# Shaping a nanobody interface against a DUF1801 protein

The target was a DUF1801 domain-containing protein from a Saprospiraceae bacterium. Its binding site was a largely helical surface where acidic side chains lay beside nonpolar ones.

Target sequence: MQHSNFKSVSEFLDYLPEGELAIVNALREIVLESIPDVTERLSYNVPYYYRHRRICFIWPSSIPWGKVEMNGVLLGICEGDLLREDHYFSLADRKKVAARTFFSTSDIDEDLIRYYLVEAVKIDNTFSPIKRKYDT

The binder was a 119-residue nanobody (VHH), which began as: QVQLVESGGGLVQAGGSLRLSCAASGSISSINRMGWYRQAPGKQRELVATISTSRRTRYADSVKGRFTISRDNAKNTVYLQMNSLKPEDTAVYYCRHKDFGVRGTPDYWGQGTQVTVSS

In silico complex, binder last:
């Protein structure tokens, strides 16, 4: 197998196949545009996005997620169980993470993603900042 | 710092076309959104169209179907193709650059280019 750990988001991006990279770039733009005062850091070798707590992450299928079989690029919302119900993001078997997988940039509904990210920021605003780590 | 140079404005008859250009130079991150706002005399500046580095676009409802924004990332230049122009499109058009890769970076604006649509 592969790279055990990327040293930066730039290195992570350089690793990706063209199709996944295009989707990741579009999703990164939407996340960075939608979440004020966001910090982008690698966690589990993929980009996670933080304010008071973790808000979301982007997981391309080229980066293994345990034994999970994936195609495409997954956008996951960490406190997804607190979001209003609809069918765009799904908890599936997860307790908290609501996610959607994208297979091309044309699959991306930017306005819906922005709506849910804004809702996730509202939820994050109700939390006290975590003093030590963003990924706890 | 980012510098923006706009061009392509002018006088045109209703139903005509113009193409605006905005070239960005300076410290430009790989994640930005550029585009056009316009301001008519006595009115507030309003969004016309924007485009991200990955070419995701937004349009004001009043220009959808008539205006097309595009960009050349190698030249850091955005273009606004304005078709089926109407007198109400008359305004000063301002290029805007917003950086999303470097936090705390201010918005940058161009000097403005006049577009006048006569009947």
């Amino acid at each position: 197998m592969q790279h055990s750990n990327f040293k930066s988001v730039s290195e992570f991006l350089d690793y990706l196949p063209e199709g996944e990279l295009a989707i990741v770039n579009a999703l990164r733009e939407i996340v960075l545009e939608s979440i004020p005062d966001v910090t982008e850091r690698l966690s589990y070798n993929v980009p996670y996005y933080y304010r008071h707590r973790r808000i979301c992450f982007i997981w391309p299928s080229s980066i293994p997620w345990g034994k999970v079989e994936m195609n495409g690029v997954l956008l996951g919302i960490c406190e997804g169980d607190l979001l209003r119900e609809d069918h765009y993001f799904s908890l599936a078997d997860r307790k908290k993470v609501a996610a959607r997988t994208f297979f091309s940039t044309s699959d991306i509904d930017e306005d819906l993603i922005r709506y849910y990210l804004v809702e996730a920021v509202k939820i994050d605003n109700t939390f006290s900042p975590i003093k030590r780590k963003y990924d706890t | 710092q980012v510098q923006l140079v706009e061009s392509g404005g002018g006088l045109v008859q209703a139903g005509g076309s113009l193409r605006l250009s905005c070239a960005a130079s300076g410290s430009i991150s790989s994640i930005n959104r550029m585009g056009w706002y316009r301001q008519a005399p006595g009115k507030q500046r309003e969004l016309v169209a924007t485009i991200s580095t990955s070419r995701r676009t937004r349009y004001a409802d009043s220009v959808k179907g008539r205006f097309t924004i595009s960009r050349d990332n190698a030249k850091n230049t955005v273009y606004l193709q304005m078709n089926s122009l109407k007198p109400e499109d008359t305004a000063v058009y301002y290029c805007r650059h917003k950086d999303f890769g470097v936090r705390g970076t201010p918005d940058y604006w161009g000097q403005g280019t006049q577009v006048t649509v006569s009947s």

Residues are numbered sequentially along each chain, not by an antibody scheme. All structures were computed, and every effect on binding was judged from a predicted interface rather than measured.

## CDR1 and the target helix around Glu29

The starting nanobody served as the current lead. The first design, I31L/V102S, replaced Ile31 in CDR1, which rested against target Leu32, and Val102 in CDR3, which had no consistent partner. With these substitutions, the complex was predicted to be far less stable. The binder could not be placed reliably, so no new contacts explained why such modest changes cost so much.

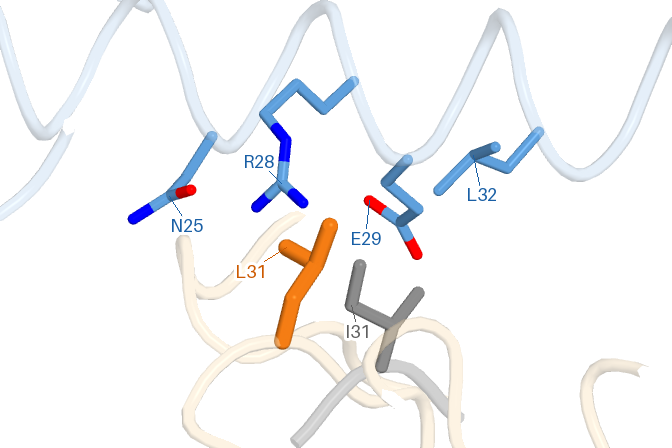
The I31L substitution, with the old side chain in gray, the new one in orange, and target Asn25, Arg28, Glu29 and Leu32 in blue. Dashes in these pictures mark polar contacts in a single prediction; the text goes by what most predictions agree on, which may be fewer bonds.

S30R/I31L paired the same change at position 31 with arginine in place of binder Ser30, which made no lasting contact. In this model, the pair appeared to leave the nanobody worse at binding. Arg30 formed a salt bridge with target Asp14, while Leu31 lay against target Glu29 instead of Leu32. The added charge pair may have been too little to offset the altered packing.

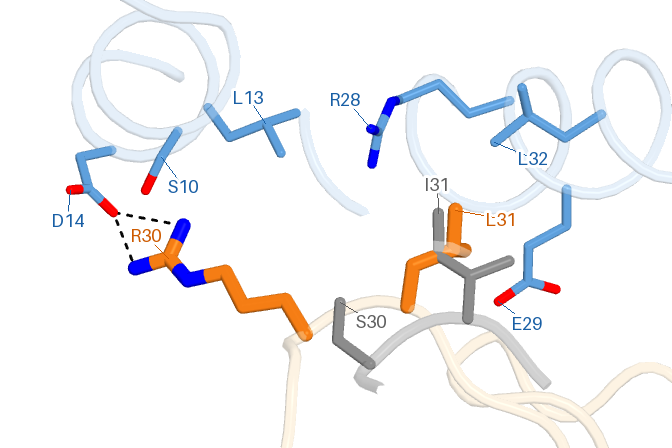
I31L and S30R beside target Leu13, Asp14, Glu29 and Leu32.

## CDR2 and the target's glutamates

S54N/F100G changed Ser54 in CDR2, which hydrogen-bonded to target Glu29, and Phe100 in CDR3, which covered target Leu32 and Glu33. Compared with the current lead, this design was predicted to reduce affinity sharply. No dependable binding orientation emerged. Glycine offers no side chain for packing, and asparagine may not reproduce serine's hydrogen-bond geometry, so either could have been responsible.

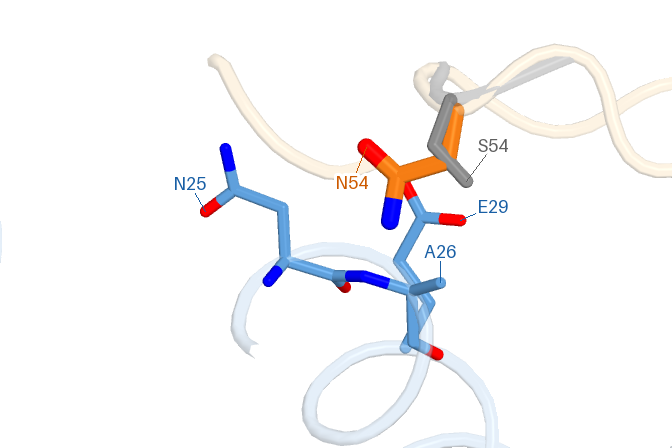
S54N overlaid on the earlier pose, near target Asn25, Ala26 and Glu29.

I31T/R33K/R56F/R58M altered the binder's Ile31, next to target Leu32, and three of its arginines. Arg33 formed salt bridges with target Glu33 and Glu110. Arg56 paired with both of those and with Glu29, and also leaned on target Ile30. Like binder Arg58, both sat near the positive charge of target Arg114. The substitutions greatly weakened predicted binding, and the complex was left poorly defined. Losing several charge pairs probably outweighed any relief from repulsion.

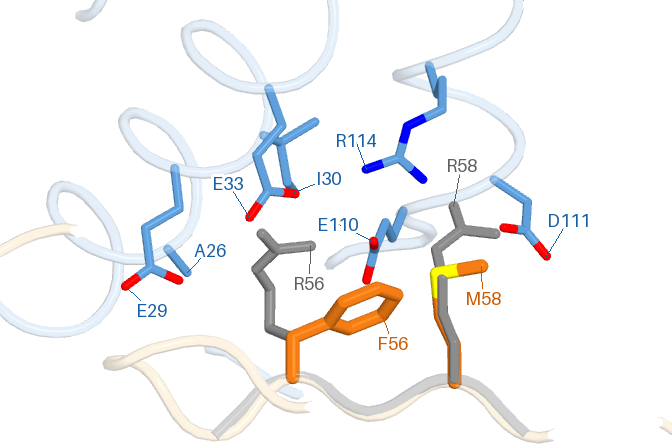
R56F and R58M overlaid on the earlier pose, near target Glu29, Glu33, Glu110 and Arg114.

S52A/R56Y/F100D/R103M replaced binder Ser52, another hydrogen-bond partner of target Glu29, along with the salt-bridging Arg56 and the ring of Phe100. It also changed Arg103 in CDR3, which grazed target Asp37 and Val38. The computed verdict was strongly affinity-reducing, with no trustworthy placement of the binder. An aspartate near target Glu33 could have been repelled, although its effect was not separable from the others.

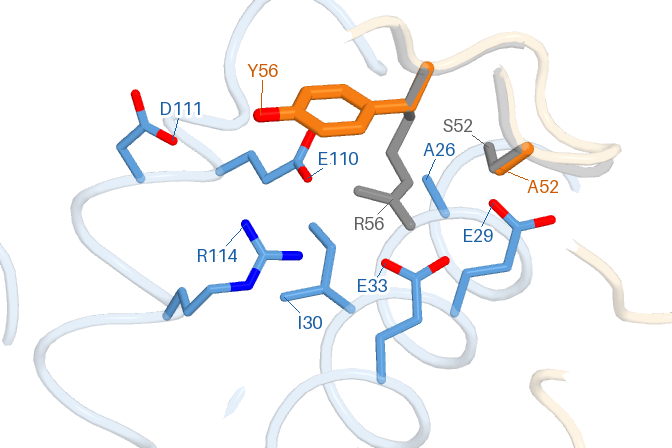
R56Y and S52A overlaid on the earlier pose, near target Glu29, Ile30, Glu33 and Glu110.

S30R/I31L/R56F/F100L spanned all three loops. It changed the unengaged Ser30, Ile31 beside target Leu32, Arg56 among the target's glutamates, and Phe100 over target Leu32 and Glu33. Once the binder acquired these substitutions, the complex was expected to be more stable, and all four were carried into the current lead.

Phe56 settled against target Ala26, Ile30, Ile108 and Glu110, and Leu100 against target Glu29 and Glu33. Leu31 met target Asn25, Arg28 and Glu29, while Arg30 only brushed target Leu13, Asp14 and Leu21. Because S30R/I31L alone had fared worse, the difference lay in adding R56F/F100L. The phenyl ring plausibly buried a nonpolar patch among the charges, but its contribution was not isolated from that of Leu100.

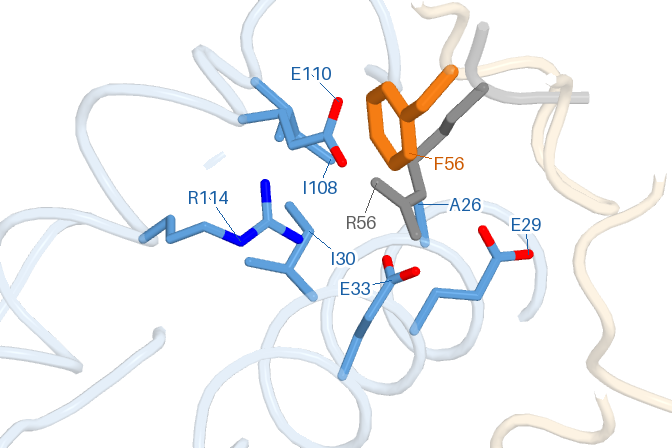
R56F among target Ala26, Ile30, Ile108 and Glu110.

## The rim and the patch around target Ile30

R30S/R103K changed two peripheral binder arginines: Arg30, near target Leu13, Asp14 and Leu21, and Arg103, which skimmed target Asp37, Val38 and Thr39. The modelled nanobody appeared about as good at binding as before, and the current lead was kept. Ser30 found no regular partner, and Lys103 just reached target Val38. Such light contacts seemed to contribute little in this setting.

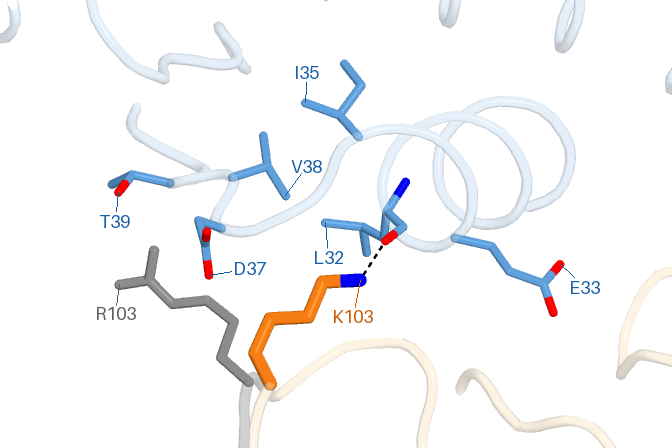
R103K near target Asp37, Val38 and Thr39.

R30S/L31I/F56I/D99N altered the peripheral Arg30, Leu31 against the target helix, Phe56 on the nonpolar patch, and Asp99 in CDR3, which had no stable contact. Relative to the current lead, it was predicted to lower affinity greatly. The binder's position became uncertain. Since removing Arg30 had just been tolerated, one reasonable suspect was Ile56, whose smaller, branched side chain might not cover the patch as a ring did.

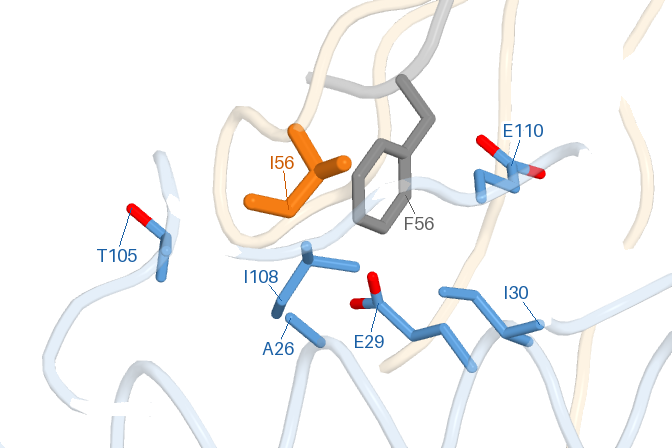
F56I with target Ala26, Ile30, Ile108 and Glu110.

S52V/F56I/R58S/L100M again replaced Phe56, this time with three other binder residues: Ser52, bonded to target Glu29; Arg58, now salt-bridged to target Glu110; and Leu100, against target Glu29 and Glu33. Computed binding weakened severely, and no convincing arrangement was found. Valine cannot replace a hydroxyl's hydrogen bond, nor serine a salt bridge, so polar losses may have compounded poorer packing.

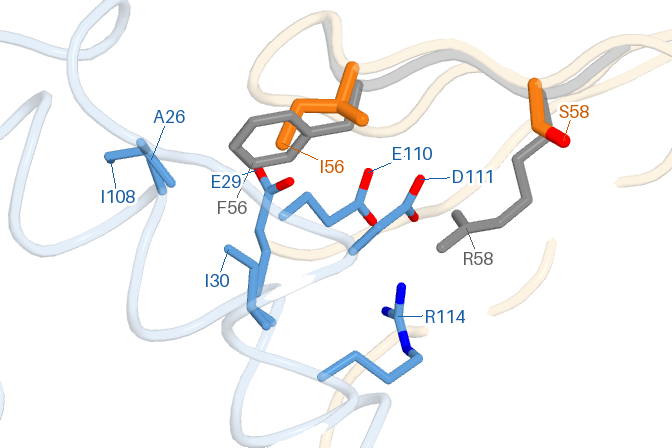
F56I and R58S overlaid on the earlier pose, near target Ile30, Ile108, Glu110 and Arg114.

## The helical face from target Asn25 to Glu33

R30W/L31Q replaced the lightly engaged Arg30 and its neighbor Leu31, which lay across target Asn25, Arg28 and Glu29. The prediction classed this pair as strongly affinity-reducing. Yet Trp30 rested on target Asn25 and Arg28, while Gln31 hydrogen-bonded to the backbone of target Asn25 and touched Glu29. These contacts did not by themselves explain the loss. Perhaps the bulky ring crowded the loop, or the polar amide was costly to remove from water.

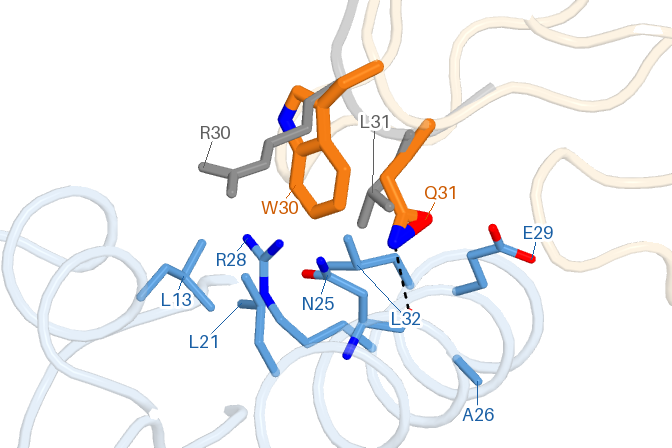
L31Q and R30W beside target Asn25, Arg28 and Glu29.

S52I/G101A enlarged two small binder residues: Ser52, which hydrogen-bonded to target Glu29, and Gly101 in CDR3, in faint contact with target Leu32. Given these substitutions, the complex was expected to be much less stable. It had no well-defined geometry. Isoleucine would put nonpolar bulk beside a carboxylate, and alanine might restrict the shape of CDR3.

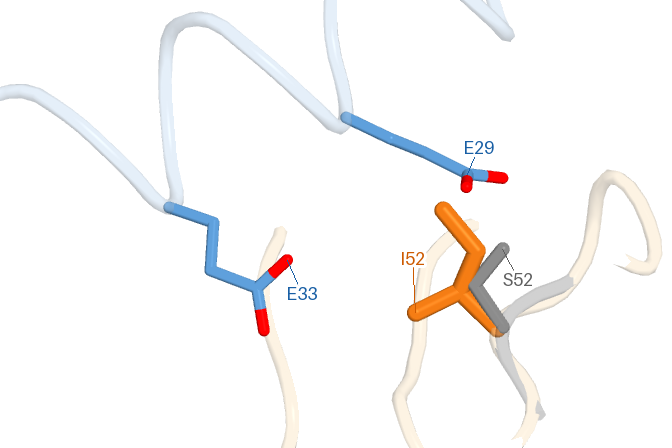
S52I overlaid on the earlier pose, with target Glu29 and Glu33.

R30Q/L31N/R33K/S54A changed Arg30 at the rim, Leu31 on the target helix, and Arg33, which bridged target Glu33 and Glu110. It also replaced Ser54, which touched target Ala26 and hydrogen-bonded to Glu29. In the model, this nanobody appeared far worse at binding and could not be positioned with confidence. The missing hydroxyl, the more polar residue at 31 and lysine's lack of a broad guanidinium group could each have contributed.

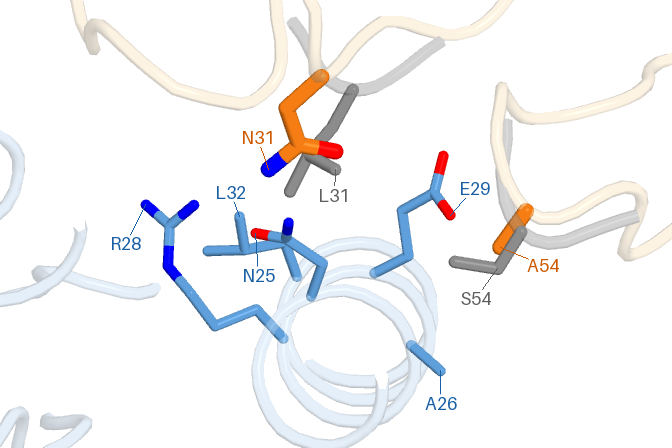
S54A and L31N near target Asn25, Ala26, Arg28 and Glu29.

L31I/V102S restored isoleucine where Leu31 contacted target Asn25, Arg28 and Glu29, and replaced the unengaged Val102. Compared with the current lead, it was predicted to enhance affinity, and both substitutions were kept.

Ile31 touched the same target residues, and Ser102 still had no steady partner. Elsewhere, binder Arg30 gained a hydrogen bond to target Ser10, and binder Arg33 no longer sat close to target Arg114, suggesting a subtle repositioning. V102S had fared badly alongside the opposite change, I31L, which hinted at a preference for isoleucine, though neither substitution was tested alone.

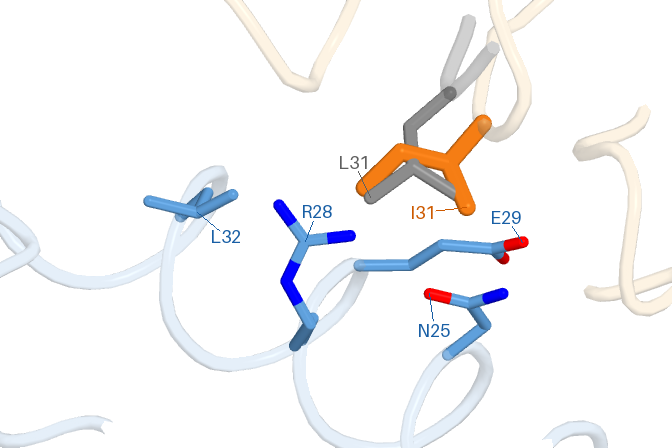
L31I against target Asn25, Arg28, Glu29 and Leu32.

## CDR1 beside target Ser10 and Asp14

R30H/S52N replaced Arg30, which now hydrogen-bonded to target Ser10, lay against Leu13 and formed a salt bridge with Asp14. It also changed Ser52, the partner of target Glu29. The pair markedly weakened predicted binding, leaving no reliable contacts to inspect. Histidine, shorter and mostly neutral, probably could not stand in for arginine, and asparagine may have fitted poorly in serine's place.

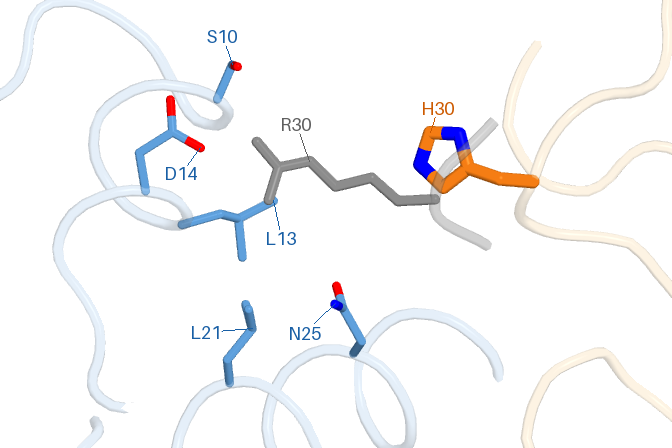
R30H near target Ser10, Leu13 and Asp14.

R30Y/R33H removed the same Arg30 together with binder Arg33 and its salt bridges to target Glu33 and Glu110. The computed call was strongly affinity-reducing, and the binding mode was unresolved. Giving up two positive charges that faced acidic target residues was a likely cause.

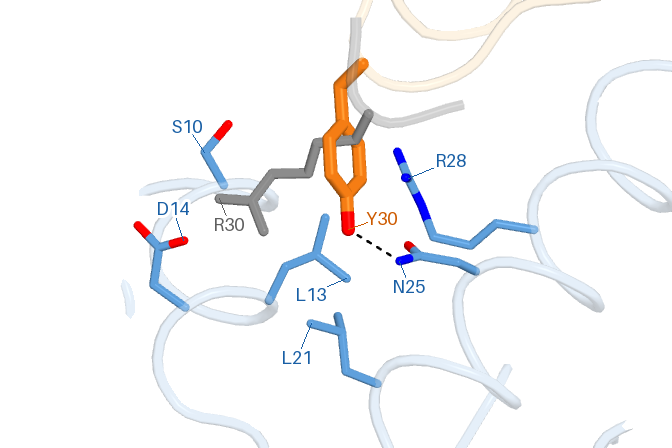
R30Y with target Ser10, Leu13, Asp14 and Arg28.

## The interface as a whole

The best design came from the L31I/V102S step. It differed from the start by S30R/R56F/F100L/V102S and was predicted to bind far better, with a confidently modelled interface.

Final sequence: QVQLVESGGGLVQAGGSLRLSCAASGSISRINRMGWYRQAPGKQRELVATISTSRFTRYADSVKGRFTISRDNAKNTVYLQMNSLKPEDTAVYYCRHKDLGSRGTPDYWGQGTQVTVSS

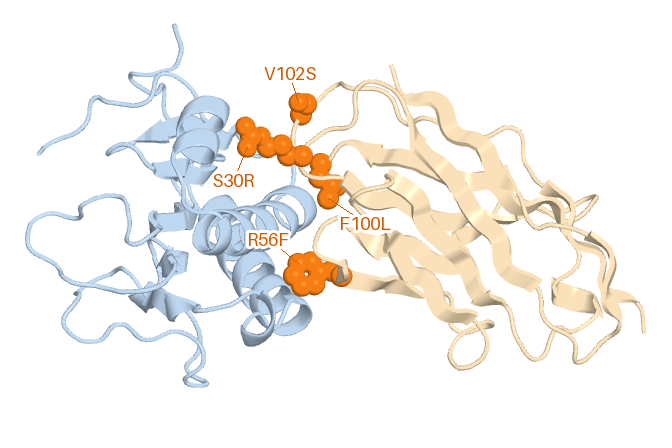
The final complex, with the target in pale blue, the binder in pale orange, and side chains that differ from the start as orange spheres.

The predictions favored a binder that combined nonpolar packing with partners for the target's acidic residues. For packing, they favored an aromatic Phe56 over target Ala26, Ile30 and Ile108, with aliphatic Ile31 and Leu100 along the helix bearing target Glu29. For polar contacts, they favored the small hydroxyl side chains of Ser52 and Ser54 at that glutamate, and Arg33 and Arg58 opposite target Glu33 and Glu110. At the rim, Arg30 reached target Ser10 and Asp14, and Arg103 bonded to the backbone of target Leu32, although an earlier lead had tolerated replacing both.

The predictions disfavored designs that replaced either of those serines, removed binder Arg33 or Arg58, made position 31 polar, put isoleucine at 56, or placed glycine or aspartate at 100. Because every design carried several substitutions, these preferences remained inferences from combinations.